Engineer: The target is the site-specific recombinase XerD from Anaerostipes hadrus, possibly just one domain of it: MDECKNLYSPDGIRSYTTNIIIGLLWSTGMRPSEPVNLLNEDVDFKNNTLHIRKTKFSKERYIPIHKSVTEQLCSYHQWIEEKLGLKSSKDPFFYTTGGQKID

The starting binder is an antibody Fv: VH: EVQLVESGGGLVQPGGSLRLSCAASGFTFSDYNMNWVRQAPGKGLEWVGFIRSTRRNGTTEYSTSVKGRFTISRDNSKNTLYLQMNSLRAEDTAVYYCARMVIKPNGNFWGQGTLVTVSS VL: DIQMTQSPSSLSASVGDRVTITCRASSSVSLLHWYQQKPGKAPKLLIYDASTLQSGVPSRFSGSGSGTDYTLTISSLQPEDFATYYCQQTSSTPYTFGQGTKLEIK

The two are predicted to dock like this:
Amino acid sequence: MDECKNLYSPDGIRSYTTNIIIGLLWSTGMRPSEPVNLLNEDVDFKNNTLHIRKTKFSKERYIPIHKSVTEQLCSYHQWIEEKLGLKSSKDPFFYTTGGQKID
Amino acid sequence: EVQLVESGGGLVQPGGSLRLSCAASGFTFSDYNMNWVRQAPGKGLEWVGFIRSTRRNGTTEYSTSVKGRFTISRDNSKNTLYLQMNSLRAEDTAVYYCARMVIKPNGNFWGQGTLVTVSS
Amino acid sequence: DIQMTQSPSSLSASVGDRVTITCRASSSVSLLHWYQQKPGKAPKLLIYDASTLQSGVPSRFSGSGSGTDYTLTISSLQPEDFATYYCQQTSSTPYTFGQGTKLEIK
């Protein structure tokens, strides 16, 4: 509660996820496949950073994000946990229809 | 296996009070939001309210029909959900269910319900 | 508060019929669920998040829709499908149910 602002979005899982991901792509220059692979542990709300894991197509790196983006991610995560149940650090950050991991 | 068992229903006069219990087992109770839903005889389902998990400090939300009269609480050490009903009215007559409503496979479970009758 | 209105309120049908039940929300929702309830029993979740079948639910049940308009379809009605059906939104509190649709044997 105290970690993020009360930034509520009434949209459903897919719509909310899509809006957040589009904003990330535009503000950070991430590759389209990178947000869908984020785990909860990759999002550092305290230090305003995203950890992009090494993949076949990209090197590991850390991306600084604006505090306003961090607050949107925090609100999204809290909403996800309220609807889908509590998540662990190793669970996906982003979800889609039916509470499934986004592709 | 997840089980939810309501108890405490009965006959009560208008203006009276009653406390319902819901015993939970088969899951880590403190990790989940828990809901009360009621159904008046021959009528549809009405969400009463919920209480959030421990991670969300057990905050509560209520339908407008019961806000200010009903209080949802939980005792995580006893895996028990409670509904304290005060200032009861005839329109509160219903079967009361407790439920876990999580959007995931096997995330939705209901108890058998307990009947509350508010009548003079 | 988001009101959920089901149509029809009741319906008579025969075994083997294709049945559709609609649910309209007073404002846009996307967390929409369908329940089946038989007399004397707790509701049973059939479909969650508009279209995802709950485990153990026969494939003759399907859900569709988005925004304000949602549909539950039973493709070939079976004797055990005679029950009351409810839609529910959990997009925003207070969570709300439709008034129900009673499906009866003809």

Where do they meet?

Analyst: Mainly around the end of a target helix. I mark antibody residues HC for heavy chain or LC for light chain and leave target residues unprefixed; numbering is sequential along each chain, with no antibody scheme. All structures and binding effects here are computed, and none is measured.

HC Arg52 forms a salt bridge with Glu82, while HC Arg55 and HC Arg56 pair with Glu81. Lys83 hydrogen-bonds with LC Tyr95 and the backbones of HC Ile103 and LC Thr90. HC Val102 rests against Leu84, and HC Asp31 and HC Arg55 against Leu86. LC Leu31 touches Ile13, Trp79 and Lys83. Farther out, LC Ser30 meets Gly12, and LC Tyr48, LC Asp49 and LC Thr52 gather at Gly98.

Engineer: Each round builds on the best design so far, the parent. What does HC R56K + LC S51G + LC Y95L do?

Analyst: It scores far below the parent. No reliable binding pose emerges, so the new contacts are unknown. Lysine keeps the charge that paired with Glu81, but leucine cannot supply tyrosine's hydrogen bond to Lys83. LC Ser51 only grazed Thr97.

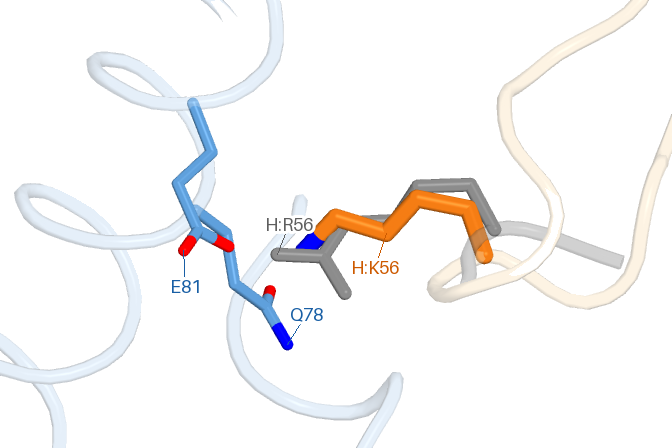
HC R56K near Gln78 and Glu81, with the old side chain gray, the new one orange and target residues blue. These views use one predicted model apiece and draw its polar contacts as dashes; a bond that most other predictions lack is treated as absent in the text.

Engineer: And HC R55Y + LC S91T + LC Y95N?

Analyst: Predicted affinity is much lower, and the antibody's placement is uncertain. HC Arg55 offered both a charge for Glu81 and packing for Leu86, and tyrosine lacks that charge. LC Tyr95 is again removed from Lys83, which LC Ser91 hardly reached. Either loss could matter.

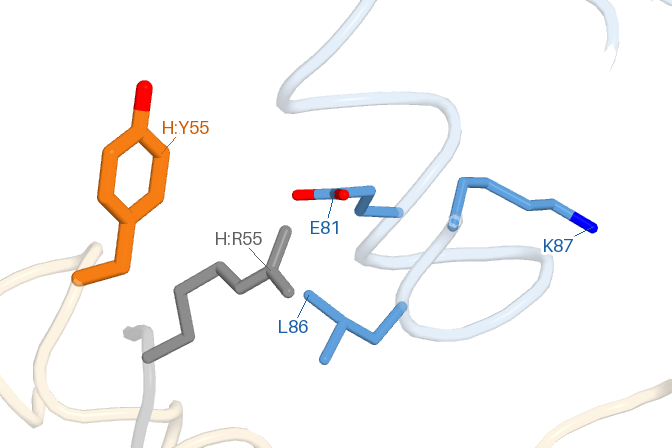
HC R55Y with target Glu81, Leu86 and Lys87.

Engineer: How about LC L31V + LC S91E + LC Y95F?

Analyst: This is a much poorer predicted binder, with no dependable pose. Valine may be too short to span Ile13, Trp79 and Lys83, and phenylalanine lacks the hydroxyl for bonding to Lys83. An acid near that lysine does not rescue the combination.

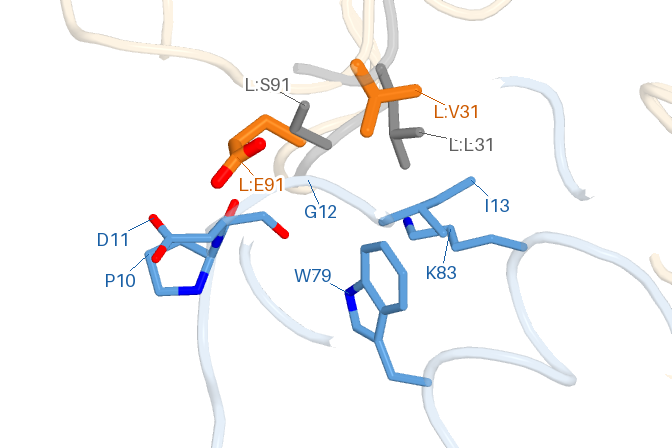
LC L31V + LC S91E overlaid on the parent's pose, near Ile13, Trp79 and Lys83.

Engineer: What comes of HC I103W + LC Y48L + LC S92M?

Analyst: The predicted effect is negative, though the contacts do not show why. HC Trp103 keeps the backbone bond and packing with Lys83, LC Leu48 still meets Gly98, and LC Met92 finds no steady partner. HC Lys104 even gains contact with Leu84.

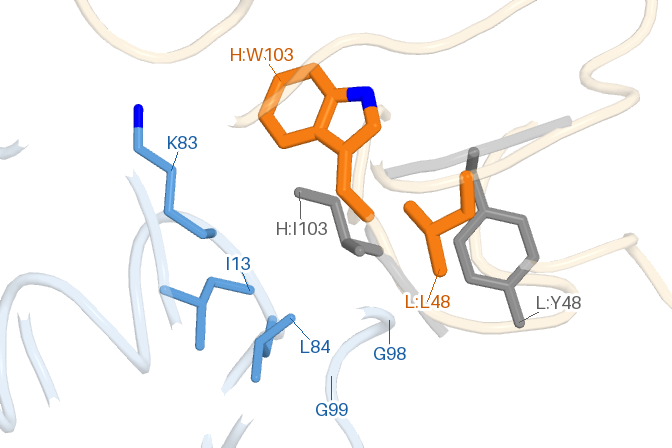
HC I103W + LC Y48L with target Lys83, Leu84 and Gly98.

Engineer: And HC I103N + LC Y48N + LC T52G?

Analyst: That is predicted to be strongly deleterious, leaving the complex poorly defined. A hydrophobic side chain against Lys83 becomes polar, and two residues against Gly98 shrink. Lost packing is a plausible cause.

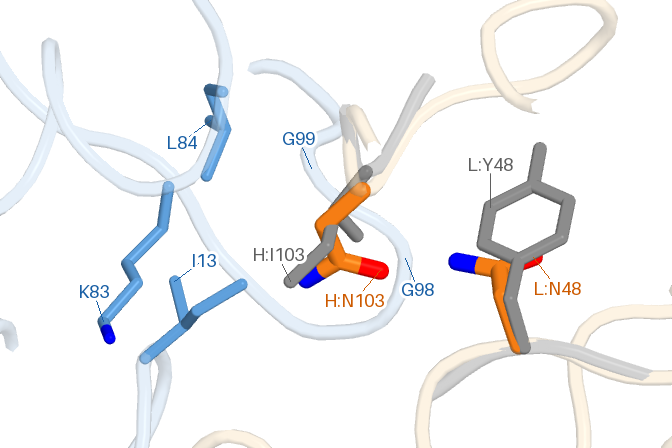
HC I103N + LC Y48N superimposed on the parent's pose, near Lys83 and Gly98.

Engineer: Where does HC I103L + LC L31K + LC S92T land?

Analyst: Far below the parent, without a trustworthy pose. LC Lys31 would put a positive charge beside Ile13, Trp79 and Lys83, which looks unfavorable. The other changes are conservative, one against Lys83 and one outside the interface, but their effects cannot be separated.

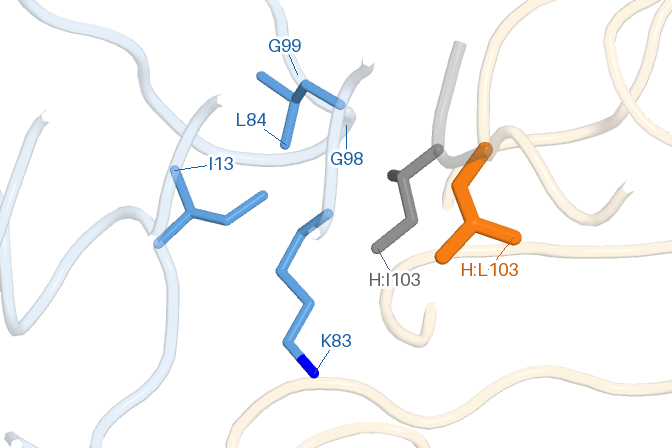
HC I103L placed on the parent's pose, with Ile13, Lys83 and Leu84.

Engineer: What about LC L31F + LC D49T + LC S51R?

Analyst: Predicted affinity is lower. LC Phe31 keeps leucine's partners, but LC Thr49 loses the contact with Thr97 and the hydrogen bond to the Gly98 backbone, and LC Arg51 holds nothing. HC Arg55 leaves Leu86, and LC Tyr48 leaves Gly98. These losses may outweigh new bonds from HC Asn33 and HC Arg56 to Glu82.

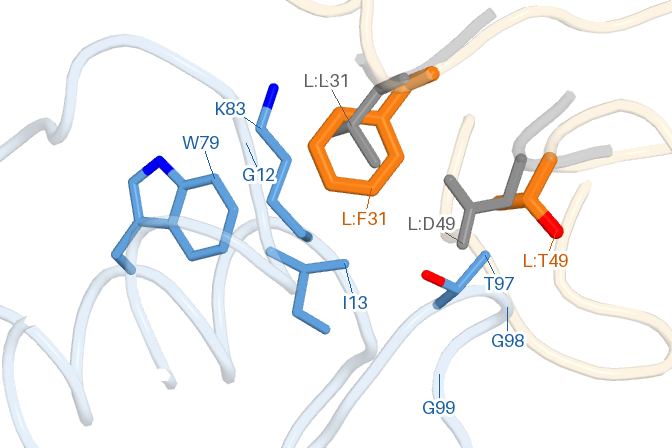
LC L31F + LC D49T with target Ile13, Trp79, Thr97 and Gly98.

Engineer: And HC D31Y + HC R56H + LC L31N?

Analyst: The predicted effect is strongly negative, and no clear arrangement emerges. Mostly uncharged histidine is an unlikely salt-bridge partner for Glu81, asparagine brings polarity to Ile13 and Trp79, and tyrosine adds bulk beside Leu86. Any could contribute.

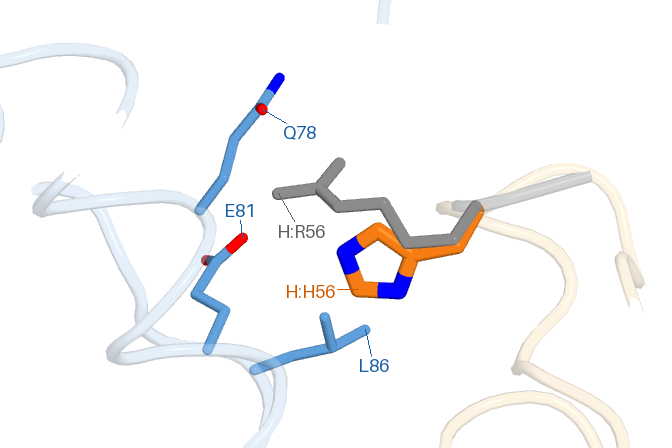
HC R56H overlaid on the parent's pose, beside Gln78, Glu81 and Leu86.

Engineer: How does HC D31N + HC P105E + LC T52I fare?

Analyst: It scores above the parent and takes its place. HC Asn31 stays against Leu86, now without a charge, and LC Ile52 touches Thr97 where threonine touched Gly98. Both may suit those surfaces better. HC position 105 has no steady target contact before or after, though removing proline could alter its loop.

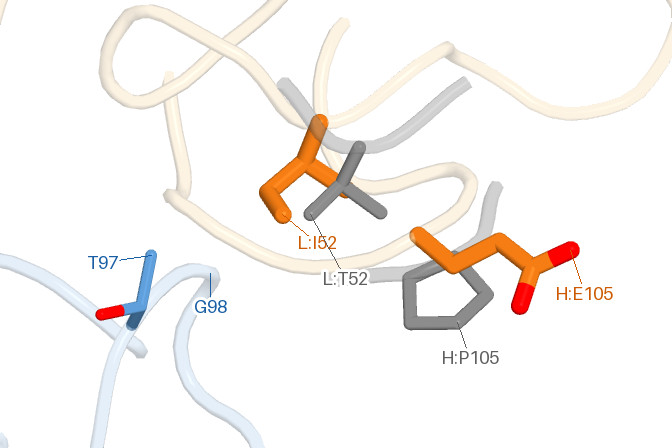
LC T52I + HC P105E with target Thr97 and Gly98.

Engineer: From that parent, what does HC S53I + HC I103L + LC I52L do?

Analyst: Predicted affinity is higher, so all three changes carry forward. HC Ile53 packs against Leu86, which serine only brushed. HC Leu103 adds Ile13 while keeping its hold on Lys83. LC Leu52 stays on Thr97, although LC Tyr48 loses Gly98. Added hydrophobic contact may explain the gain, and the earlier setback involving HC I103L now looks more attributable to its companions.

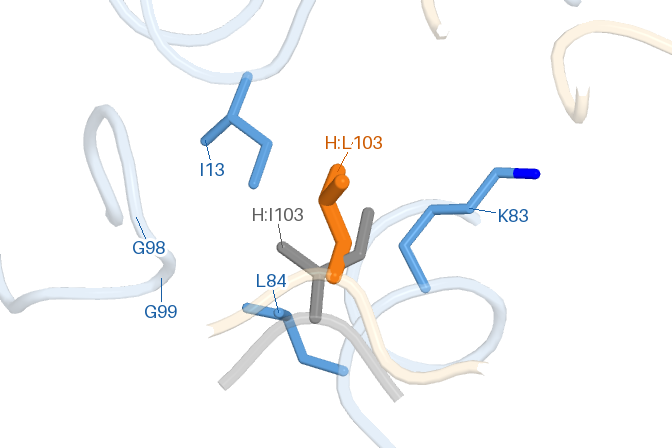
HC I103L among target Ile13, Lys83 and Leu84.

Engineer: And LC S30N + LC L31S + LC T90W?

Analyst: It is predicted to be roughly neutral, so the parent stays. LC Asn30 bonds to the backbones of Pro10 and Asp11, where the parent's serine bonds only to Pro10. LC Trp90 adds packing against Lys83, HC Phe50 meets Glu82, and HC Arg55 bonds to the Lys87 backbone. However, LC Ser31 and LC Tyr95 let go of Lys83, perhaps canceling the gains.

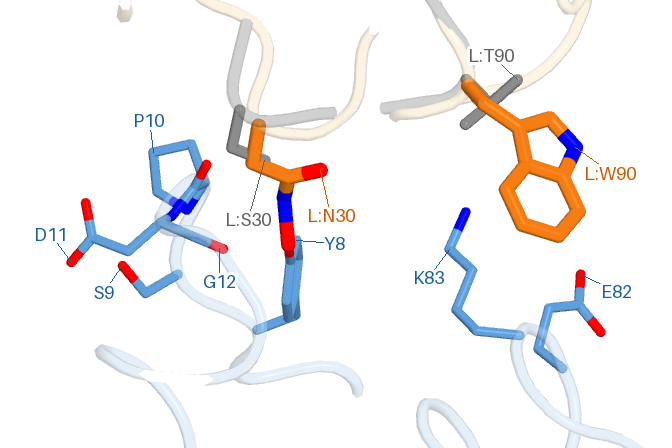
LC S30N + LC T90W with target Pro10, Asp11 and Lys83.

Engineer: What happens with HC Y32W + HC L103A + LC L52F?

Analyst: It is a far poorer predicted binder. HC Ala103 keeps the backbone bond but loses packing against Ile13 and Lys83, suggesting that side-chain reach matters. HC Asn31 also loses a backbone bond to Leu86, and HC Lys104 approaches the like-charged Lys87. HC Trp32 retains Gly85, and LC Phe52 adds Gly98, without compensating.

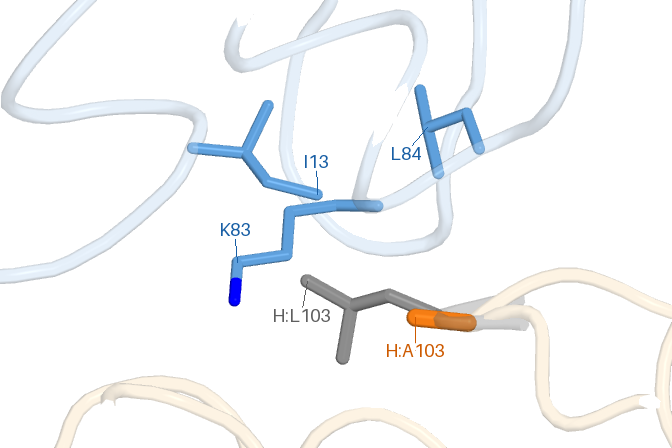
HC L103A beside target Ile13, Lys83 and Leu84.

Engineer: How about HC R56E + LC L31F + LC S91L?

Analyst: That scores below the parent. HC Arg56 bridged to Glu3 and Glu81 and lay against Gln78; glutamate instead confronts Glu81 with another negative charge. Repulsion may outweigh the wider packing of LC Phe31 and the new contacts of LC Leu91 with Pro10 and Lys83.

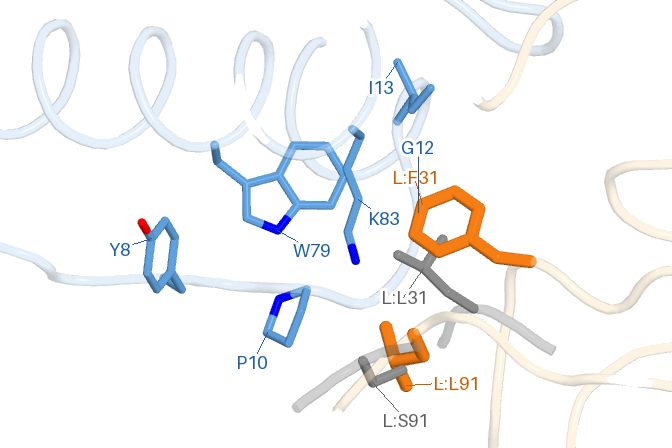
LC L31F + LC S91L with target Pro10, Ile13, Trp79 and Lys83.

Engineer: And HC R52K + HC R55K + LC Y95R?

Analyst: Predicted affinity is far lower, and the pose becomes unreliable. The lysines preserve charge but lack arginine's reach and forked hydrogen bonding toward Glu82 and Glu81. LC Arg95 would also put a positive charge where tyrosine bonded to Lys83. Both effects may hurt.

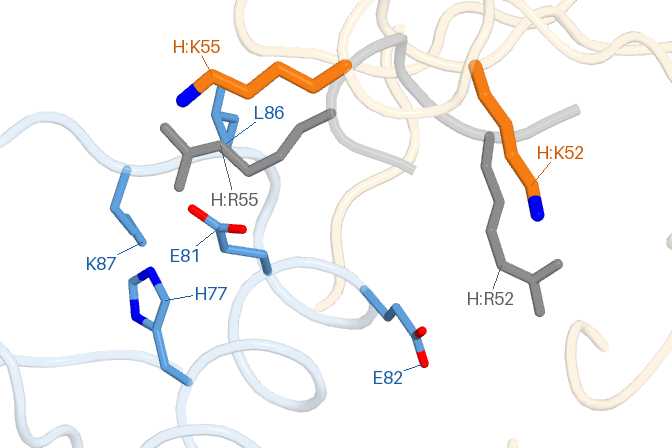
HC R55K + HC R52K near target Glu81, Glu82 and Leu86.

Engineer: What does HC R56Y + LC S30N + LC T90S give?

Analyst: It scores about level with the parent, which is retained. HC Tyr56 trades the salt bridges for a hydrogen bond and packing with Glu81, still touching Gln78, so a positive charge may be dispensable there. LC Asn30 bonds along the backbone from Ser9 to Asp11, and LC Ser90 preserves the backbone bond to Lys83.

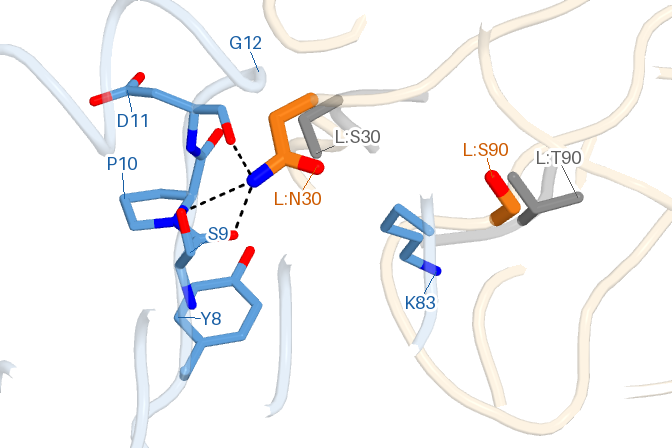
LC S30N + LC T90S with target Ser9, Pro10, Asp11 and Lys83.

Engineer: And HC N33K + HC R52K + LC S30N?

Analyst: The combination is predicted to be deleterious. HC Lys33 gives up asparagine's hydrogen bond to Glu82 and sits near Lys83, where repulsion is a likely cost. HC Lys52 still bridges to Glu82 and LC Asn30 still bonds to Pro10, but HC Arg55 loses its packing against Glu81.

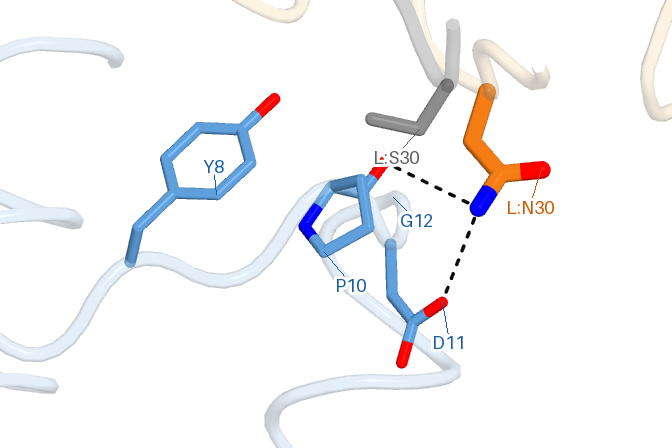
LC S30N beside target Pro10, Asp11 and Gly12.

Engineer: What about HC Y32W + HC F50T + LC L52D?

Analyst: It scores far below the parent. HC Trp32 adds Leu84 to its Gly85 contact, LC Asp52 stays on Thr97, and HC Thr50 loses only a glancing contact with Glu82. LC Tyr95 releases Lys83, but that also happened in a neutral round, so the contacts leave the size of the drop unexplained.

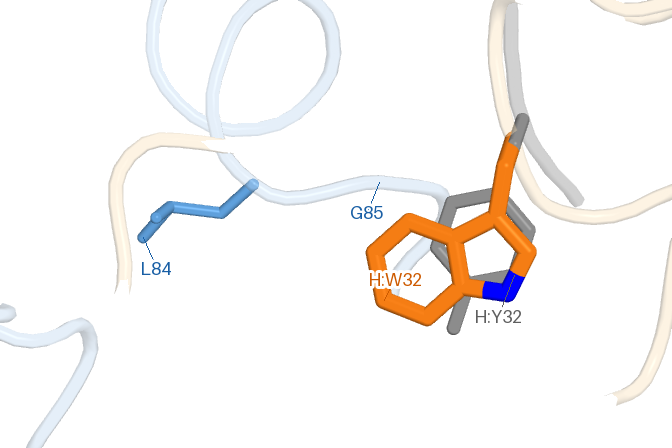
HC Y32W with target Leu84 and Gly85.

Engineer: How does HC I53T + HC K104E + LC Q54E fare?

Analyst: It is a better predicted binder and becomes the parent. HC Thr53 keeps the Leu86 contact, HC Glu104 only skims Gly98 and Gly99, and LC Glu54 has no steady partner, like the glutamine before it. The antibody becomes more negative, which might help at a distance, but the contacts do not explain the gain.

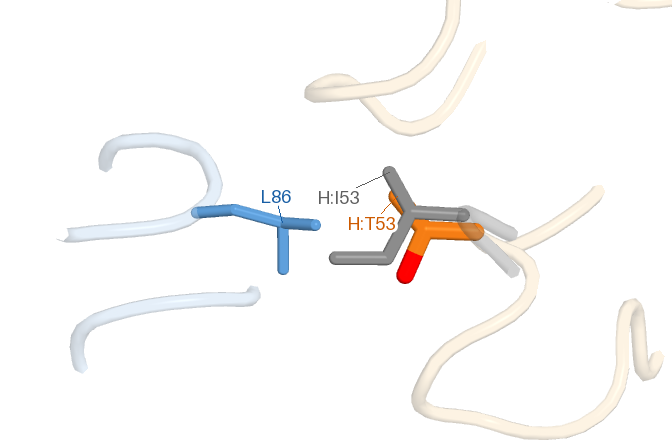
HC I53T next to target Leu86.

Engineer: Which design is best overall?

Analyst: That one, with predicted affinity far above the start and a confidently modelled interface. It carries HC D31N + HC S53T + HC I103L + HC K104E + HC P105E + LC T52L + LC Q54E.

Its sequence is: VH: EVQLVESGGGLVQPGGSLRLSCAASGFTFSNYNMNWVRQAPGKGLEWVGFIRTTRRNGTTEYSTSVKGRFTISRDNSKNTLYLQMNSLRAEDTAVYYCARMVLEENGNFWGQGTLVTVSS VL: DIQMTQSPSSLSASVGDRVTITCRASSSVSLLHWYQQKPGKAPKLLIYDASLLESGVPSRFSGSGSGTDYTLTISSLQPEDFATYYCQQTSSTPYTFGQGTKLEIK

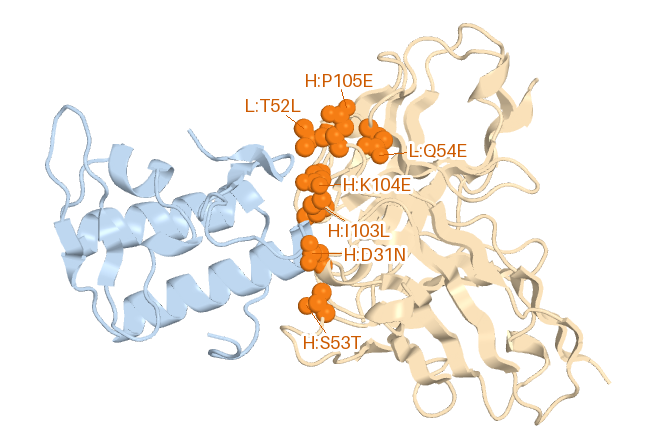
The final complex, with the target pale blue, the binder pale orange and side chains that differ from the start as orange spheres.

Engineer: What does this target want from a binder?

Analyst: Every round combines changes, so single-position lessons are inferences. The predictions favor arginines at HC positions 52 and 55, facing Glu82 and Glu81. HC position 56 appears to accept tyrosine as well as arginine, which in the final design simply rests on Gln78.

Around Lys83, they favor aliphatic packing from HC Leu103, which also reaches Ile13, and from LC Leu31, with backbone bonds from HC Leu103 and LC Thr90. They also favor keeping LC Tyr95: every variant replacing it scores far lower, although its hydrogen bond alone may not be why.

Along Leu84, Gly85 and Leu86, the favored partners are hydrophobic HC Val102, aromatic HC Tyr32, and small, uncharged HC Asn31 and HC Thr53. An aliphatic residue at LC position 52 suits Thr97.

The predictions disfavor combinations that put positive charge beside Lys83, an acid beside Glu81, tryptophan at HC position 32, or a tiny, polar or very bulky residue at HC position 103. Extra hydrogen bonds to the loop around Pro10 come with no net predicted gain, so more contacts do not by themselves make a better design.